Designing a minibinder against a tail fiber assembly protein

How does a small protein grip a surface that mixes an exposed strand edge, greasy patches and charges of both signs? It must satisfy backbone hydrogen bonds, cover hydrocarbon and pair charges, all in one pose. That is the problem set by this target, a tail fiber assembly protein.

Target sequence: MLRHYFSDVSGVLRASIKNRPNNEGFSTTQALPDVELAENEYLAMLDENGKVNMWPDKEDSGCTWQIKTRFEKVTAYSKETKEPKQFDDKTLVTYDYTLTKPPHQYVNWNEELDDWQVDTEAKYEAELQQVTDTRASLYVQMVDRLNNEAKMIRRVEGDEAKAMAYEEQANAAYLKIRADNPWPELPEA

Starting binder, 91 residues: SNSSGVTVKVERKDGKVFVTIIFKDGKIIRFALPDDTAPWLVVVITIVVIADYLDKNNLPFPDWIDIEVDGKTYRGERKGNKPLYEIYEKN

Backbone model:
């Protein structure tokens, strides 16, 4: 006959002694469940409210051996959308999630590699659009105004030299915008 | 010799039983029990305290813990990979 001793704080099974028939605090002779515990499972002597009782063998205690699971929260990432989700433990992460964080948004999950794979074409297209939008904005701000001013100076004032000076400034701004905002390099075919 | 990496000293003085536990990482836990505490109960309480600390801190569990009380040596021996010790008196 075994007497099983448990923690007065957590109720977790800690020790067993043969031939201790006398009732003792934070102990029980209730048999351990006849089950094989998983690596992250443990036994605790708790009442129906999850509380530890000094005298679990007392008739009205309601105390039994309970199988508990040690959980450590983890973040995993959707293989489809890359959205993060918290799971209570790594063993609870579903097939459609990975523990591997995507390095950026231009990746697709590759099951054979068990890793994210860069979509070089999507990345290039996004970078191209960004440069296109940047250049377009700068042309409006810095080139189109100068050209419109030159147009009005020539038409209204008749001052060709002043109009040409504005056009030269517009040309210089155009070339500088292109030099400062180059197209991204094409991915290799 | 102590292959567990846990050292336990039990002293009786000033009407109490003092237990000092020295862990391999240098942590020291001390507590006192009434002088009339039975030797085997001193052993059980000490092993529960050791197992609780190691489990809480994710530290390695020794395969056995030897504790001397009143000239007798008791062993808590771990079966499997869980912090569960079977306690018996060594002869």
């Amino acid at each position: 006959m075994l007497r099983h001793y448990f923690s007065d704080v957590s109720g977790v099974l800690r020790a067993s002694i043969k031939n201790r028939p006398n009732n003792e605090g934070f102990s029980t002779t209730q048999a351990l469940p006849d089950v094989e515990l998983a690596e992250n499972e443990y036994l605790a002597m708790l009442d129906e409210n999850g509380k530890v009782n000094m005298w679990p063998d007392k008739e009205d205690s309601g105390c039994t051996w309970q199988i508990k699971t040690r959980f450590e929260k983890v973040t995993a990432y959707s293989k489809e959308t890359k959205e993060p989700k918290q799971f209570d433990d790594k063993t609870l992460v579903t097939y459609d999630y990975t523990l591997t964080k995507p390095p950026h948004q231009y990746v697709n999950w590759n099951e054979e590699l068990d890793d994210w794979q860069v979509d070089t074409e999507a990345k290039y297209e996004a970078e191209l659009q960004q440069v296109t939008d940047t250049r377009a904005s700068l042309y409006v701000q810095m080139v189109d105004r100068l050209n419109n001013e030159a147009k009005m100076i020539r038409r209204v004032e008749g001052d060709e030299a002043k109009a040409m000076a504005y056009e030269e400034q517009a040309n210089a701004a155009y070339l500088k915008i292109r030099a400062d905002n180059p197209w991204p390099e094409l991915p290799e075919a | 010799s102590n292959s567990s990496g846990v050292t336990v000293k039990v002293e009786r003085k000033d009407g109490k039983v003092f237990v000092t536990i020295i862990f391999k990482d240098g942590k020291i836990i001390r507590f006192a029990l009434p002088d009339d505490t039975a030797p085997w109960l001193v052993v059980v309480i000490t092993i529960v305290v050791i197992a609780d600390y190691l489990d809480k801190n994710n530290l390695p569990f020794p395969d056995w813990i030897d504790i001397e009380v009143d000239g007798k040596t008791y062993r808590g021996e771990r079966k499997g990979n869980k912090p569960l010790y079977e306690i018996y008196e060594k002869n």

Every structure and verdict here is a prediction from a modelled interface, not a measurement.

At the start, the binder's sixth strand pairs with the target's Arg14 and Ser16, and the preceding loop reaches the target's Leu37 to Glu41. The binder's first helix runs from the target's Tyr5 and Ile17 across to Arg14 and Arg70. Each candidate mutates the reference, the best design so far, and replaces it only by ranking higher.

Problem: Were the binder to carry K82L/E86R, how would it fare against the reference?

Solution: Likely worse. The binder's loop residue Lys82 hydrogen-bonds to the backbone of the target's Ala38, Glu39 and Glu41. Leucine keeps the packing against the target's Leu37 but has no amine for those bonds. On the binder's strand, Glu86 only grazes the target's Ser16, whereas Arg86 brings positive charge near the target's Lys18. Either change could be costly.

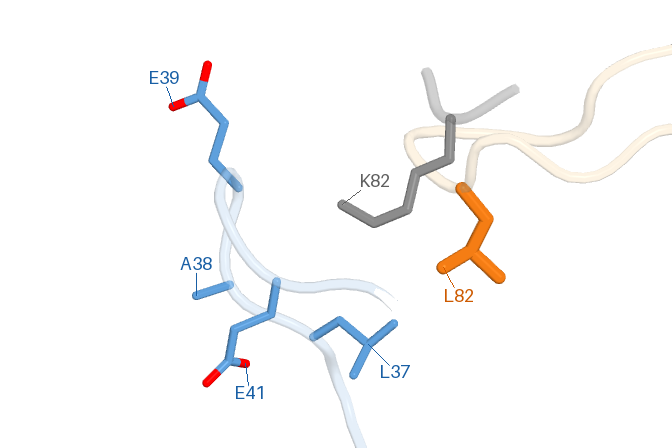
K82L, with the old side chain gray, the new one orange, and the target's Leu37, Ala38, Glu39 and Glu41 blue. In every panel, a dashed line is a polar contact in that particular model; the text counts only contacts that most of the models share.

Problem: Would you expect Y85Q to help the binder engage the target?

Solution: No, it should hinder engagement severely. The binder's Tyr85 pairs through its backbone with the target's Arg14 and Ser16. Glutamine has the same backbone, yet the model finds no reliable placement for the binder. We can infer that the side chain matters, perhaps because its ring steadies the strand.

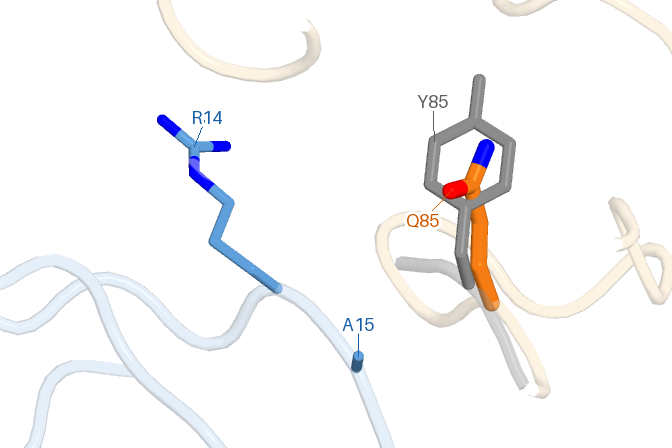
Y85Q beside the target's Arg14 and Ala15.

Problem: Is it correct to say that V48A/I87A outperforms the reference?

Solution: Incorrect; it is predicted to underperform badly. The binder's helical Val48 rests against the target's Arg14, and its strand residue Ile87 covers the target's Ala15 and Ile17. With alanine at both, no convincing complex forms. Lost hydrophobic packing is a plausible cause, though we cannot divide the blame.

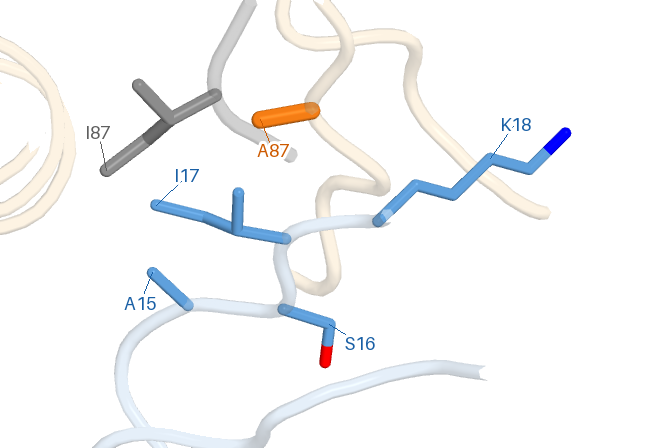
I87A with the target's Ala15, Ser16, Ile17 and Lys18.

Problem: Is A51E/Y85V worse at binding than the reference?

Solution: Yes, far worse in the prediction, and the docking becomes uncertain. The binder's helical Ala51 sits against the target's Arg14, where glutamate offers a complementary charge but needs more room. Valine suits a strand but removes the ring at 85. Since Y85Q is so damaging alone, this tells us little about Glu51.

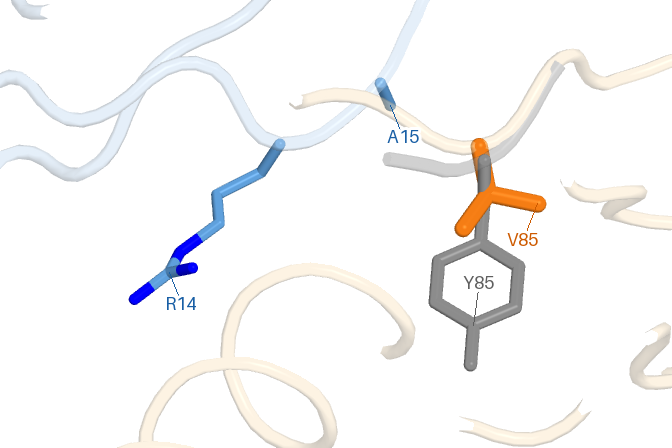
Y85V, overlaid on the reference pose, near the target's Arg14 and Ala15.

Problem: How would a binder carrying D52A/E86Q fare?

Solution: Likely much worse, with no dependable pose. The binder's helical Asp52 hydrogen-bonds to the target's Ser7 and forms a salt bridge with Arg14, despite lying near the target's negative Asp8. Alanine can make neither bond. Glu86 hardly meets the target, so Asp52 is the likelier loss, although it is not tested alone.

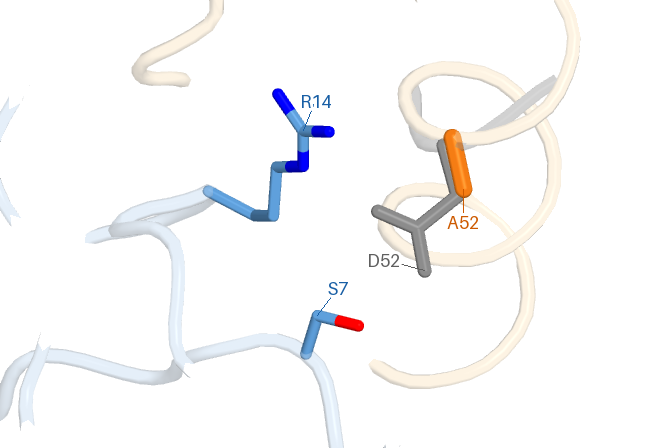
D52A, overlaid on the reference pose, with the target's Ser7 and Arg14.

Problem: Should V48T/D55E help engagement?

Solution: No, it is expected to hinder it, and the binder's placement is unclear. Threonine puts a hydroxyl where the binder's Val48 packs against the target's Arg14. Further along the helix, Asp55 bridges the target's Arg14 and Arg70; glutamate keeps the charge but lengthens its reach. Either polarity or geometry could be responsible.

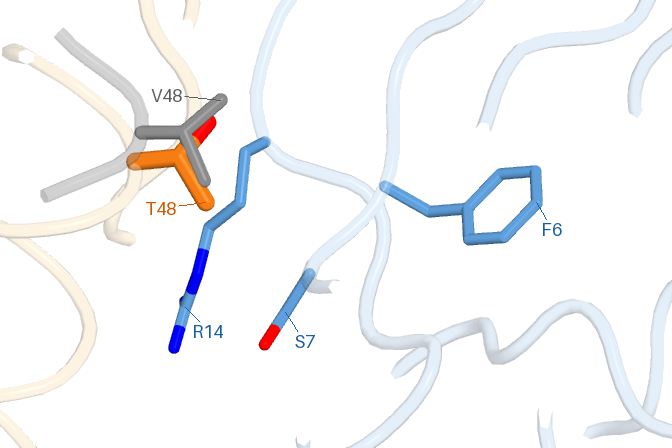
V48T with the target's Phe6, Ser7 and Arg14.

Problem: Can we say that W40Y/K56E outperforms the reference?

Solution: Yes, it is predicted to, and it becomes the reference. The binder's helical Trp40 lies against the target's Tyr5, Ile17, Arg20 and Glu24. Tyrosine keeps the packing on Arg20 and Glu24 and adds a hydrogen bond to Glu24, so a smaller, polar ring may suit this charged spot. Helix position 56 has no lasting target contact as either residue, though its charge reversal could still contribute.

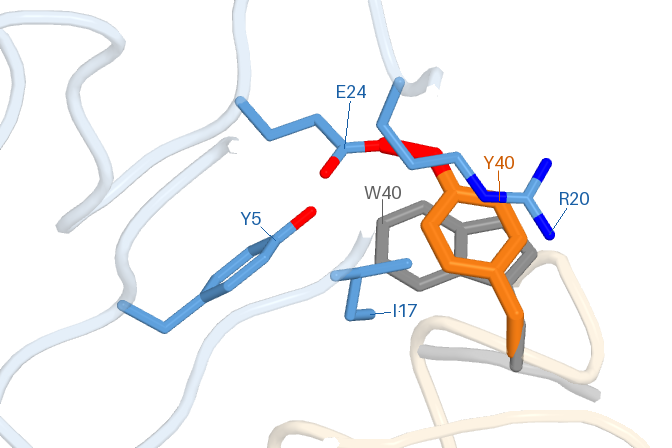
W40Y among the target's Tyr5, Ile17, Arg20 and Glu24.

Problem: Does L41I/Y85F bind worse than the reference?

Solution: No, they are computed to be comparable, so the reference stands. In the helix, Ile41 loses the contact Leu41 makes with the target's Glu24, while the binder's Tyr40 gains a hydrogen bond to the target's Arg20. Phe85 preserves the strand pairing. Set beside glutamine and valine, this suggests that position 85 needs its ring more than its hydroxyl.

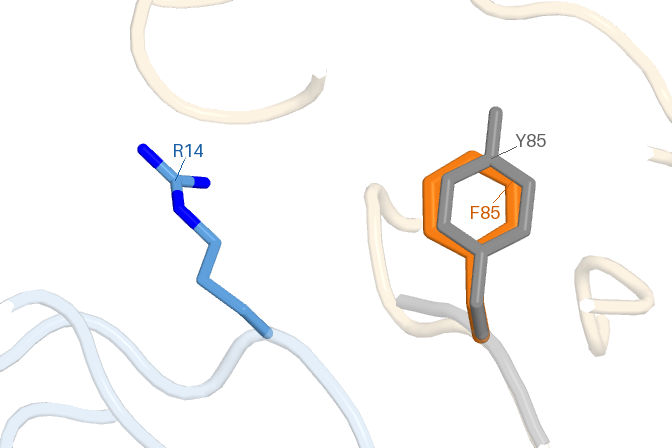
Y85F next to the target's Arg14.

Problem: Were the binder to carry V44F/P83V, how would it fare?

Solution: Likely far worse; the model cannot settle on a complex. The binder's helical Val44 fits against the target's Tyr5 and Ile17, where phenylalanine may be too bulky. Its loop residue Pro83 only brushes the target's Leu13 and Arg14, but valine could alter the loop's shape, so crowding remains a guess.

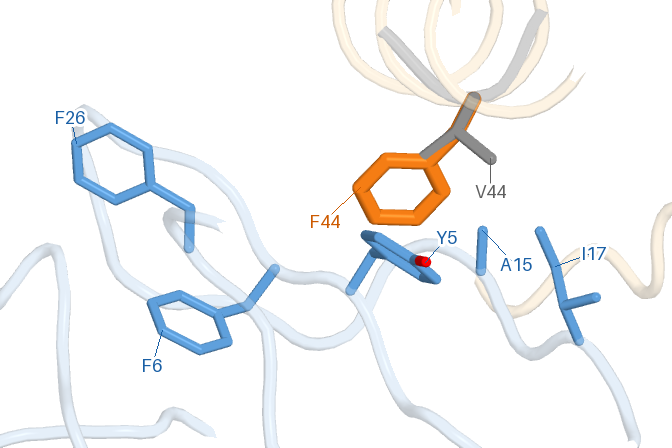
V44F, overlaid on the reference pose, with the target's Tyr5, Phe6, Ala15, Ile17 and Phe26.

Problem: Would you expect P83G to help?

Solution: Yes, it should help, and it is carried forward. Glycine, like proline, scarcely meets the target's Leu13 and Arg14, so contacts do not explain the gain. Perhaps releasing proline's backbone constraint lets the binder's neighbouring Lys82 and Leu84 settle better.

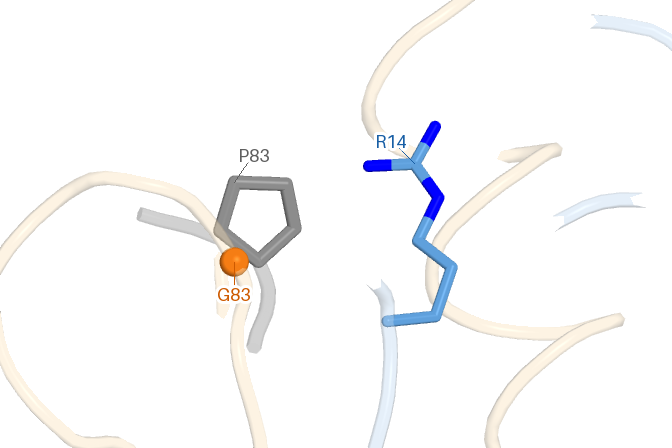
P83G near the target's Arg14.

Problem: Is it correct that G83A outperforms the reference?

Solution: Incorrect; predicted performance is on par, and Gly83 stays. Alanine remains just as peripheral, and although the binder's Asp52 no longer sits close to the target's Asp8, no advantage follows. The earlier gain seems to come from losing proline rather than from glycine's special flexibility.

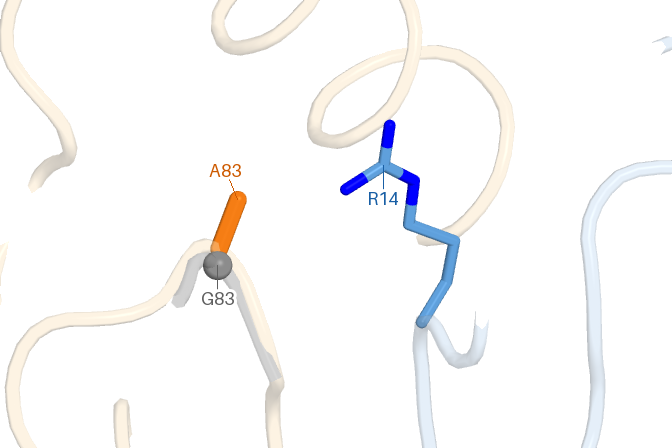
G83A near the target's Arg14.

Problem: Is K82R/Y85D a worse binder than the reference?

Solution: Yes, it is modelled as far worse, and the binder shifts position. Arg82 keeps the charge but none of lysine's steady contacts with the target's Leu37 to Glu41. Asp85 pairs with the target's Ser16 but no longer with Arg14. The binder's Leu84 also leaves the target's Arg14 and Ala15, and its Ile87 loses the backbone bond to Ser16. With the ring at 85 gone again, arginine cannot be judged separately.

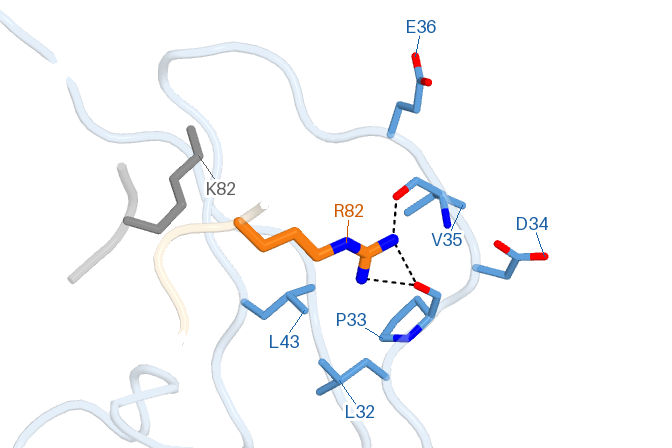
K82R, with the old binder overlaid on the new pose, near the target's Leu32 to Glu36 and Leu43.

Problem: How would the binder fare with Y40W/D52N?

Solution: Likely much worse, with no trustworthy docking. Tryptophan removes the hydroxyl that the binder's Tyr40 offers the target's Glu24, but the starting design docks with tryptophan there. Suspicion therefore falls on Asn52, which resembles aspartate in shape but cannot form a salt bridge with the target's Arg14.

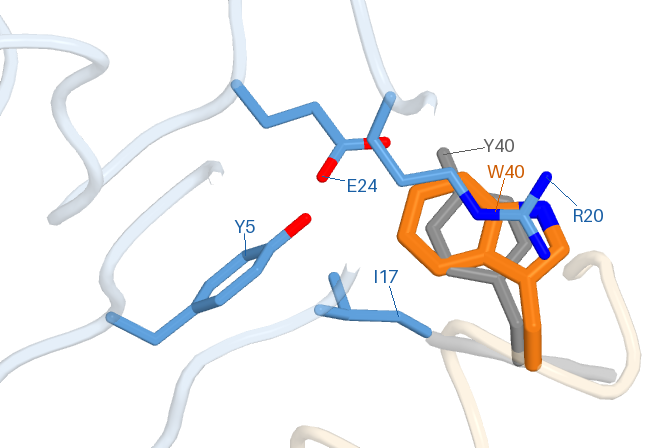
Y40W among the target's Tyr5, Ile17, Arg20 and Glu24.

Problem: Should V44A/N58R help the binder engage?

Solution: Yes, it is expected to help, and it becomes the reference. The binder's Ala44 keeps contact with the target's Tyr5 but gives up Ile17. In a binder loop, Asn58 has no persistent partner, whereas Arg58 forms a salt bridge with the target's Glu72 and packs against Arg70 despite their shared charge. That new reach may explain the gain, though the mutations are not separated. The binder's Tyr40 loses its hold on the target's Glu24, so that hydrogen bond appears dispensable.

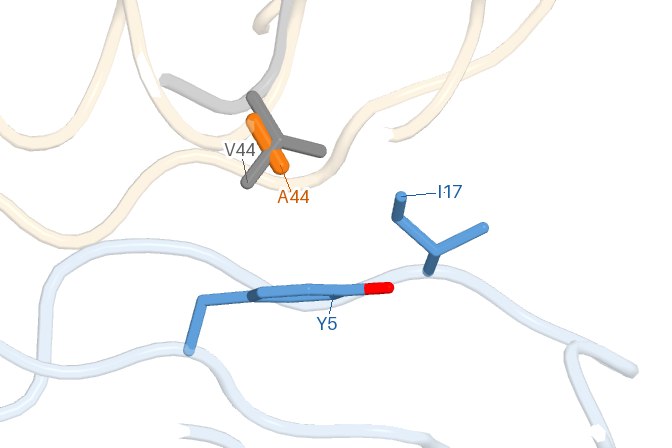
V44A with the target's Tyr5 and Ile17.

Problem: Is it right to say that A38Q/G83D outperforms the reference?

Solution: No, it is predicted to be on par, and neither mutation is kept. The binder's loop residue Ala38 only skims the target's Arg20, while glutamine hydrogen-bonds to it. Asp83 stays peripheral, but the binder's Lys82 loses contact with the target's Leu37 and its bonds to the target's Ala38 and Glu41. Gain and loss may cancel.

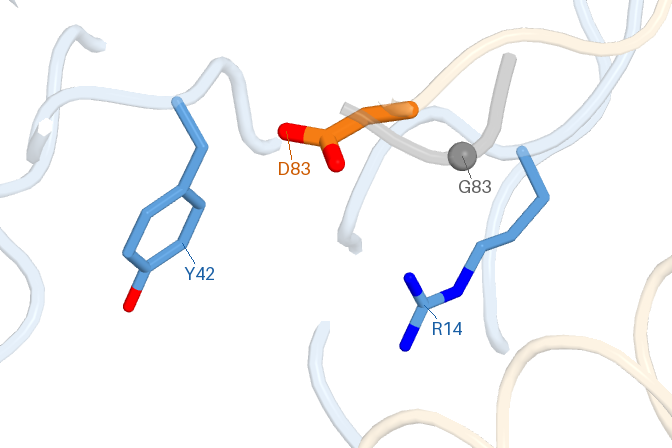
G83D near the target's Arg14 and Tyr42.

Problem: Is F61W/I87H worse at binding than the reference?

Solution: Yes, far worse by prediction. Binder loop position 61 only grazes the target's Arg14 with either ring. His87, however, loses isoleucine's packing on the target's Ala15 and Ile17 and its backbone pairing with Ser16, merely brushing Lys18. The binder's Ile47 picks up Ala15, but its Asp55 and Arg58 loosen their hold on the target's Arg70, and its Lys82 loses the bond to Glu39. A polar ring probably suits this greasy patch poorly, though Trp61 may contribute.

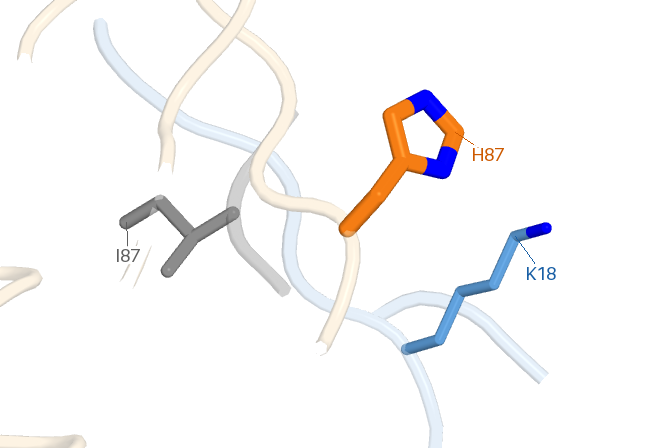
I87H, with the old binder overlaid on the new pose, near the target's Lys18.

The best design overall carries W40Y/V44A/K56E/N58R/P83G. It is predicted to bind far better than the start, and its modelled interface is a confident one.

Final sequence: SNSSGVTVKVERKDGKVFVTIIFKDGKIIRFALPDDTAPYLVVAITIVVIADYLDENRLPFPDWIDIEVDGKTYRGERKGNKGLYEIYEKN

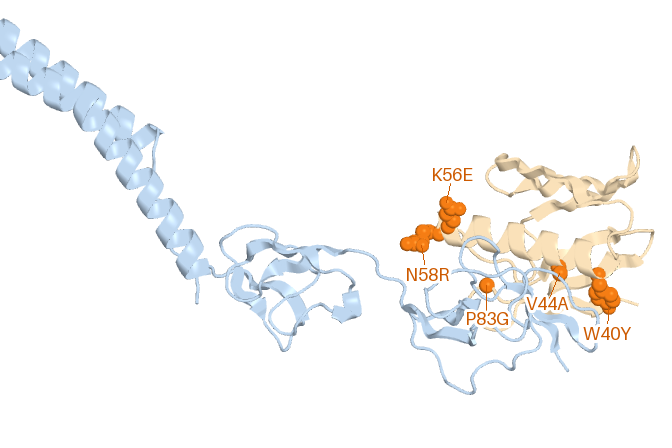
The final complex, with the target pale blue, the binder pale orange and the side chains that differ from the start as orange spheres.

What, then, does this target want? The predictions favor a binder strand paired with the target's Arg14 and Ser16, with an aromatic ring at binder position 85 and hydrophobic Leu84 and Ile87 covering the target's Leu13, Ala15 and Ile17. Ahead of that strand, they favor Lys82 reaching the target's loop backbone, and glycine or alanine rather than proline at 83.

On the binder's helix, they favor Val48 and Ala51 against the target's Arg14, with Asp52 and Asp55 supplying negative charge. Tyr40, a small residue at 44 and Arg58 reaching the target's Glu72 also belong to the best design, though each arrives with another mutation.

The clearest thing to avoid is losing the ring at 85. On the weaker evidence of paired mutations, the predictions also disfavor neutralizing Asp52, adding bulk at 44, and replacing Val48 or Ile87 with something smaller or more polar.